# Designing a minibinder against the dehydratase FabZ

An exposed β-strand beside a greasy patch poses a double problem: the strand's backbone needs well-aligned hydrogen-bond partners, while the patch needs nonpolar side chains shaped to cover it. This site on FabZ, a 3-hydroxyacyl-[acyl-carrier-protein] dehydratase from Planctomycetota, offered both. All structures and binding outcomes here were predictions, with no affinity measurements behind them.

Target sequence: MRFTLIDRITDLVPGERIVATKCLSLAEEYLQDHFPLFPVMPGVLMLEAMTQTSAWLIRASEDFMHSVVILHEARNVKYADFVEPGEVLTVTSELVKQEGRLTTFKVKGTVAGNPAVSAKLVLDRYNLGGDEKSSSDRHAIVNSRELFDLLYPEASRV

Starting 63-residue minibinder: MDYTIEAYKNKDGAWVVSVESEDGSLDLEFSKKGKFSEAQIEMVRATILAAFGIDVDVEELLQ

In silico complex, binder last:
Amino acid sequence: MRFTLIDRITDLVPGERIVATKCLSLAEEYLQDHFPLFPVMPGVLMLEAMTQTSAWLIRASEDFMHSVVILHEARNVKYADFVEPGEVLTVTSELVKQEGRLTTFKVKGTVAGNPAVSAKLVLDRYNLGGDEKSSSDRHAIVNSRELFDLLYPEASRV
Amino acid sequence: MDYTIEAYKNKDGAWVVSVESEDGSLDLEFSKKGKFSEAQIEMVRATILAAFGIDVDVEELLQ
């Protein structure tokens, strides 16, 4: 899936934490392909929501210096409940440590304040051109910055 | 990918389905107090299939 899953960033403290939301709609393409009698958010997409939320914290914290931010490890991914159409998954990601290219997060997702998912994630960040950004890196960074402004508009920021 | 899968009841009385990759890079756990519903069983099955590429009979595992 090559489009953003996160619908909105609602809070961000650079270097510390981020809160974002994913609203689940019955019209979503992957639910249309699944058996319609059991319309629940797939667990891998719950993991993806946590990954994308954590990636936005990295990008915003480093002023979008890296074009690639991807999941390296997903440990203790615990699914405690469902997300159903009409519900909102609220993801909170807290930066735990950063070692070289790798950043570790403690992440949780809730529905109406109730635990739904949690994980310890390690993300890897880099540029395709290494220390020197390629043209592909620069293009991706511009696109990420534009998308970030859509997800976290100036009116929502403190 | 080598993996370990197990299902058990923990000390809090919750059913647990746990799947771990051998290298420790991916570790999933699904927990439910009481029985897993049909929706939960399908979510567990689909998530394991997408993440590990294996199709597990989750109902049989929980028996």

The binder's third strand and the loop before it ran along the target from Ala74 to Tyr79, while its first helix lay over the target's Phe38, Gly43, Val44 and Phe82. Each mutant was made from, and compared with, the best design so far. Substituted residues always belong to the binder.

## Threonine, valine and alanine in place of Asp27, Leu28 and Met43

On the strand, Asp27 paired with the backbone of the target's Ala74 and Val77 and touched Arg75, while Leu28 rested on Val77. From the helix, Met43 covered the target's Val40, Gly43, Tyr79 and Phe82.

The mutant was predicted to bind worse and was dropped. Thr27 added bonds to the target's Asn76 backbone and Val28 reached Tyr79, but Ala43 retained only Phe82. Lost helix packing was a plausible cause, though no substitution was isolated.

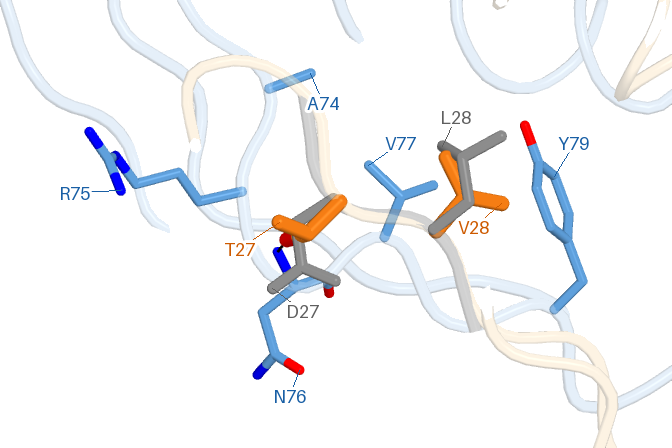
Threonine and valine in place of Asp27 and Leu28 near the target's Ala74 to Val77 and Tyr79, with old side chains gray, new ones orange and target residues blue. Only one of the repeated predictions is pictured each time, with dashes for its possible hydrogen bonds; a bond that most other predictions lack is treated as absent in the text.

## Glutamate in place of Phe30

Phe30, on the strand, lay against the target's Tyr79. The substitution brought a large predicted loss, and the binder could not be placed reliably. A carboxylate was probably a poor replacement for a ring in this nonpolar setting.

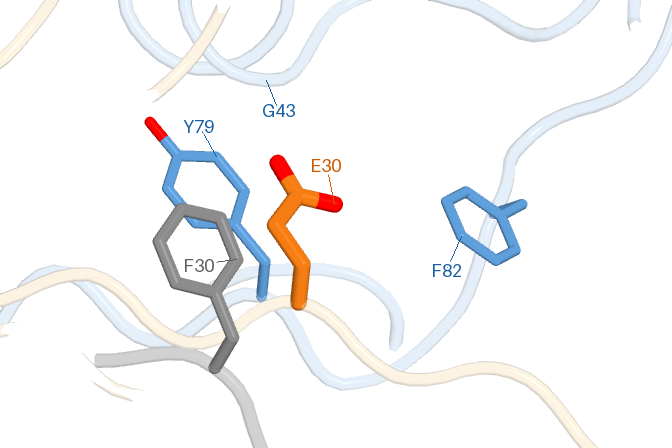
Glutamate in place of Phe30, with the target's Gly43, Tyr79 and Phe82.

## Glutamate in place of Asp23

Asp23, in the loop, only grazed the target's Arg75. Lengthening it was predicted to be very damaging and left the binding mode uncertain. So faint a contact did not explain this; aspartate may have helped shape the loop.

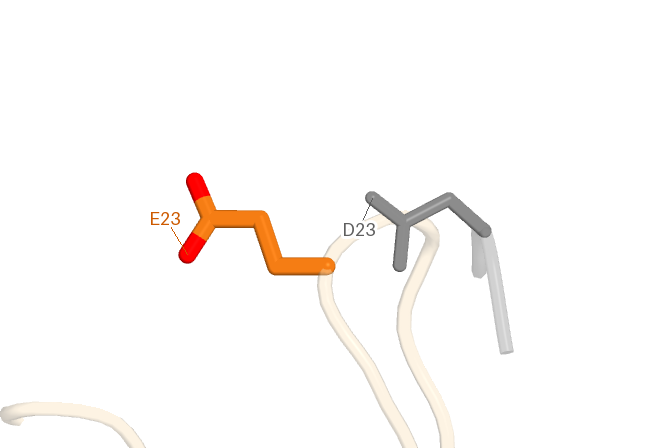
Glutamate in place of Asp23, laid onto the earlier design's pose, with no target residue near enough to draw.

## Leucine in place of Glu29

Glu29 paired with the backbone of the target's Val77 and Tyr79 and leaned on Lys78. Leucine was predicted to be tolerated, without a gain, so glutamate stayed. All those contacts survived, suggesting that the charge mattered little.

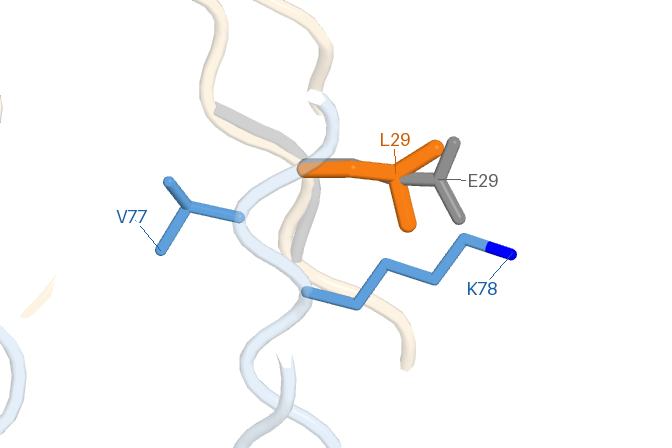
Leucine in place of Glu29, with the target's Val77 and Lys78.

## Isoleucine in place of Leu28

Leu28 packed against the target's Val77. With its isomer, the design was predicted to bind far worse, and no dependable pose emerged. Branching next to the backbone may have fitted badly, a feature shared by the valine tried earlier.

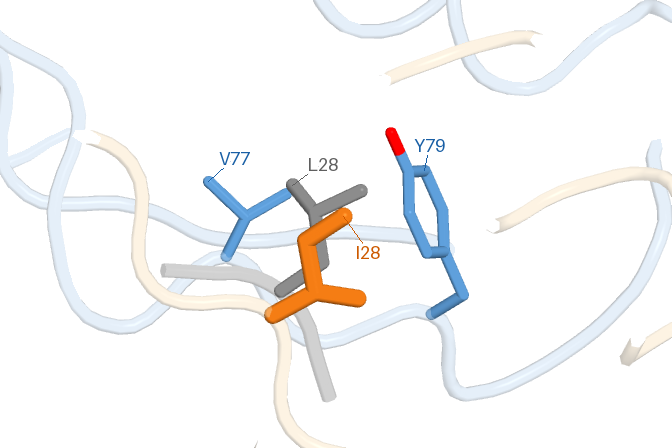
Isoleucine in place of Leu28, with the target's Val77 and Tyr79.

## Glutamate in place of Asp27

Asp27 bonded to the target's Ala74 and Val77 through its backbone and lay against Arg75. This mutant was predicted to bind better and became the best design so far.

Glu27 kept those contacts and added a hydrogen bond to the target's Asn76 backbone, probably helped by its longer reach. Thr27 had also bonded there, so such a bond did not guarantee a gain when other positions changed.

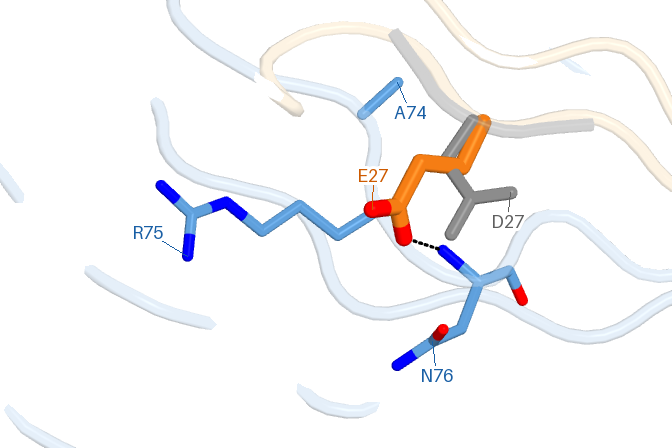
Glutamate in place of Asp27, with the target's Ala74, Arg75 and Asn76.

## Tyrosine in place of Leu26

Leu26, on the strand, brushed the target's Ala74. A large predicted loss followed, although tyrosine packed against the target's Leu71 and Ala74. The added contact left the result unexplained.

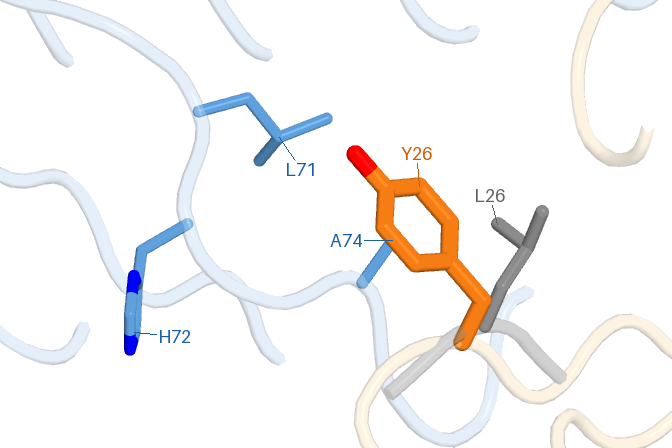
Tyrosine in place of Leu26, with the target's Leu71, His72 and Ala74.

## Glutamine in place of Glu38

Glu38, on the helix, was in marginal contact with the target's Phe38. Predicted binding was essentially unchanged, and glutamate was retained. Glutamine settled against the ring, but neither that nor the lost charge seemed to matter.

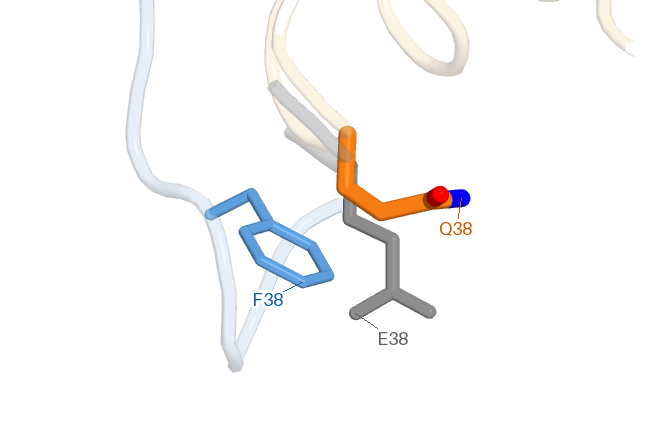
Glutamine in place of Glu38, with the target's Phe38.

## Alanine, isoleucine and asparagine in place of Ser25, Leu28 and Ser31

Ser25 and Ser31 made backbone bonds to the target's Ala74 and Tyr79, respectively, and Leu28 now touched both Val77 and Tyr79. The combination was predicted to bind much worse, with no trustworthy placement. Ile28 had done similar harm alone, so little could be inferred about either serine.

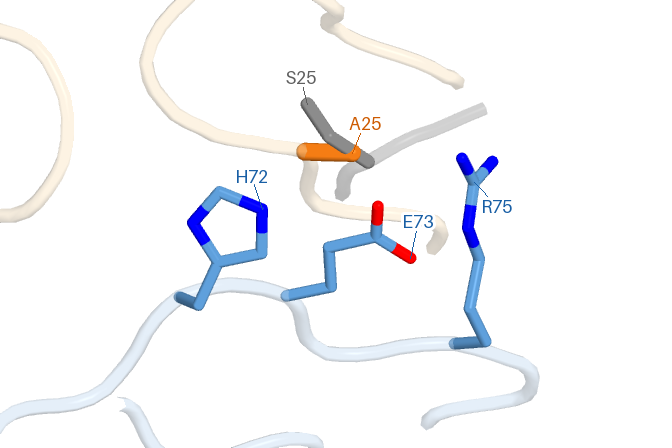
Alanine in place of Ser25, with the target's His72, Glu73 and Arg75.

## Methionine, leucine and tyrosine in place of Phe30, Met43 and Ala50

Phe30 met the target's Tyr79, Met43 lay over its Val40, Pro42, Gly43 and Phe82, and Ala50 touched its Val44. Together the substitutions were predicted to be severely damaging, and the complex was poorly defined. Losing the ring at 30, reshaping 43 or crowding at 50 could each have contributed.

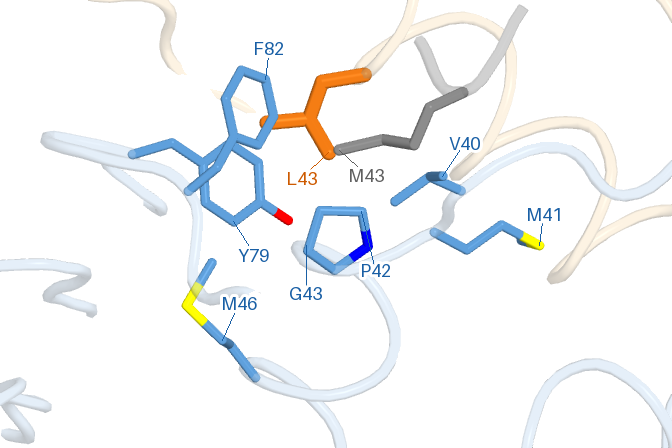
Leucine in place of Met43, with the target's Val40 to Gly43, Met46, Tyr79 and Phe82.

## Phenylalanine in place of Met43

Met43 occupied the patch formed by the target's Val40, Pro42, Gly43 and Phe82. Phenylalanine gave a predicted gain and was carried forward alongside Glu27.

The ring gave up the target's Val40, kept the other contacts and reached Met46 and Tyr79. A broad, rigid side chain probably filled this hydrophobic surface better, enough to outweigh the loss of a hydrogen bond from the binder's Thr47 to the target's Gly43 backbone.

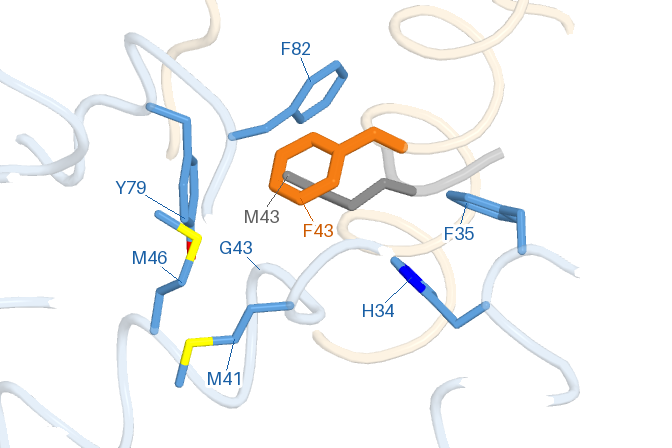
Phenylalanine in place of Met43, with target residues including Gly43, Met46, Tyr79 and Phe82.

## Tryptophan in place of Glu29

Glu29 sat mid-strand, bonded to the target's Val77 and Tyr79 and touching Lys78. The mutant was predicted to bind far worse.

Trp29 lost the Val77 pairing. The binder's Leu26 now touched that valine, while Glu27 lost the target's Ala74, Arg75 and Asn76. Since leucine had been tolerated, bulk that disturbed the strand was a likelier cause than lost charge.

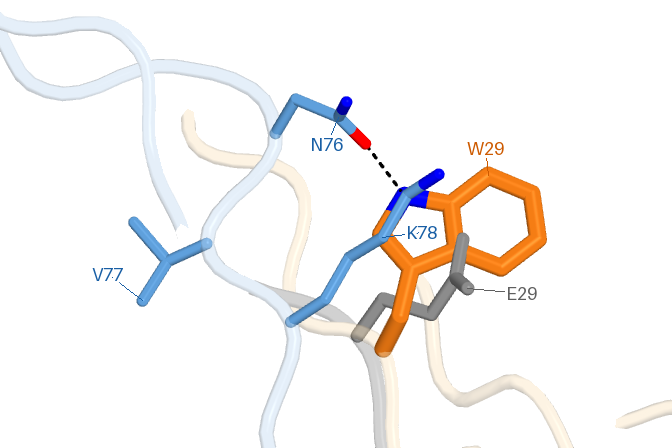
Tryptophan in place of Glu29, with the target's Asn76, Val77 and Lys78.

## Leucine in place of Phe30

Phe30 still rested on the target's Tyr79. Leucine produced a steep predicted loss and no credible pose. Taken with the glutamate result, this suggested that the position needed the ring's size or flatness as well as its hydrophobicity.

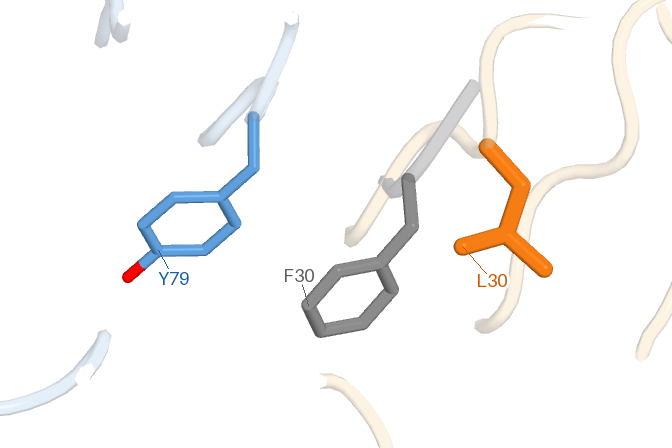
Leucine in place of Phe30, with the target's Tyr79.

## Tryptophan in place of Gly24

Gly24, in the loop, hydrogen-bonded through its backbone to the target's Arg75. Tryptophan was predicted to be highly damaging. It packed on the target's Ala74, but the Arg75 bond disappeared, as did Glu27's contact with that arginine. The loop may have needed glycine's small size or backbone freedom.

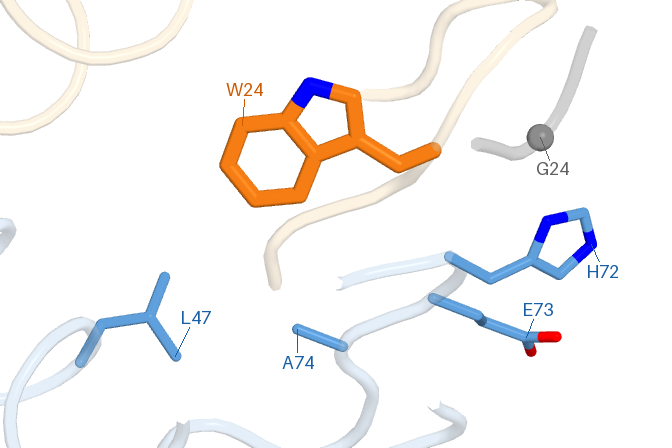
Tryptophan in place of Gly24, with the old binder laid onto the new pose and the target's Leu47, His72, Glu73 and Ala74.

## Leucine, glutamate and arginine in place of Phe36, Ala39 and Glu42

Phe36, in a loop, had no lasting target contact. On the helix, Ala39 touched the target's Phe38 and Glu42 its Phe35. This mutant was predicted to bind better, and all three substitutions were kept.

Leu36 remained off the interface, Glu39 spanned the target's Phe38 and Phe82, and Arg42 stayed on Phe35. The binder's Lys32 gained a salt bridge to the target's Asp81, while Glu27 stopped touching Arg75. Wider coverage of the rings and the new ion pair may have helped, but no single substitution could be credited.

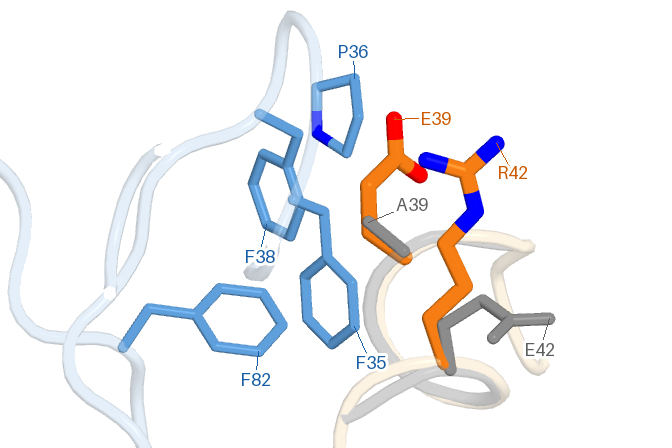
Glutamate and arginine in place of Ala39 and Glu42, with the target's Phe35, Pro36, Phe38 and Phe82.

## Tryptophan in place of Ser25, and leucines in place of Glu39 and Thr47

Ser25 paired with the target's Ala74, Glu39 lay on its Phe38 and Phe82, and Thr47 on its Gly43 and Tyr79. The result was a large predicted loss, with the binder's position unresolved. Added bulk in the loop or at 47 might have prevented close approach, but the effects could not be separated.

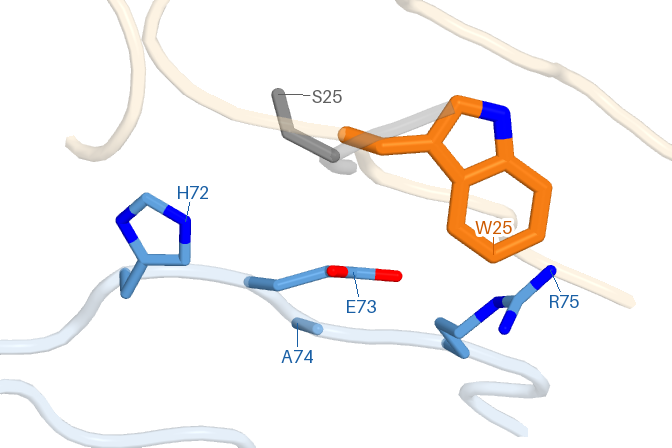
Tryptophan in place of Ser25, with the target's His72 to Arg75.

## Leucine in place of Gly24

Gly24 still held its backbone bond to the target's Arg75. With leucine, the design was predicted to bind much worse.

Leu24 touched the target's Ala74 and the pairing shifted: the binder's Asp23 now bonded to Ala74, and Ser25 to Asn76 and Val77. Glu27 lost its Ala74 and Asn76 bonds, and Leu28 left Val77. As with tryptophan, a side chain here seemed to disturb the loop leading into the strand.

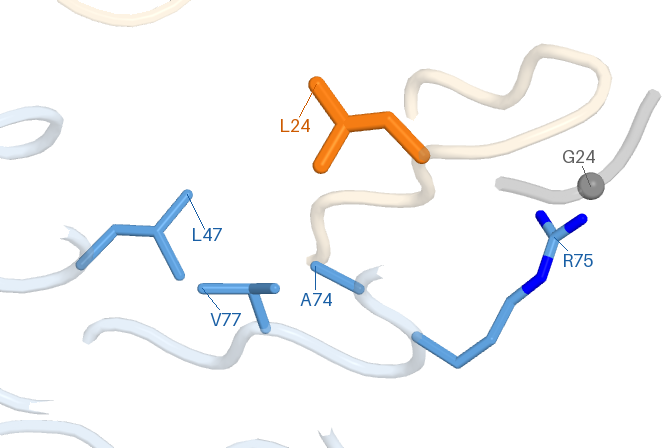
Leucine in place of Gly24, with the old binder laid onto the new pose and the target's Leu47, Ala74, Arg75 and Val77.

## The resulting design

The best design overall carried Glu27, Leu36, Glu39, Arg42 and Phe43. It was predicted to bind far better than the start, with a confidently modelled interface.

Final sequence: MDYTIEAYKNKDGAWVVSVESEDGSLELEFSKKGKLSEEQIRFVRATILAAFGIDVDVEELLQ

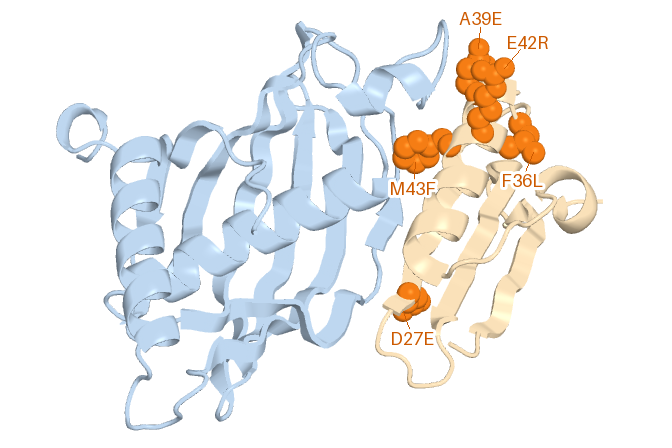
The final complex, with the target pale blue, the binder pale orange and side chains that differ from the start as orange spheres.

## What this target wants

The predictions favored a binder strand paired with the target's Ala74, Val77 and Tyr79, entered through a loop that kept Asp23 and Gly24. Along it, they favored glutamate at 27 to reach the target's Asn76 backbone, leucine at 28 against Val77, and phenylalanine at 30 against Tyr79. Position 29 accepted glutamate or leucine.

On the helix, they favored phenylalanine at 43 over the target's Gly43, Met46, Tyr79 and Phe82. Long side chains at 39 and 42 across the target's phenylalanines were supported only as a set with Leu36, which also brought the salt bridge from binder Lys32 to target Asp81.

The substitutions to avoid, by these predictions, were glutamate at 23, large side chains at 24, tyrosine at 26, isoleucine at 28, tryptophan at 29 and loss of the ring at 30. Extra hydrophobic contact was not favored where it came at the cost of strand pairing.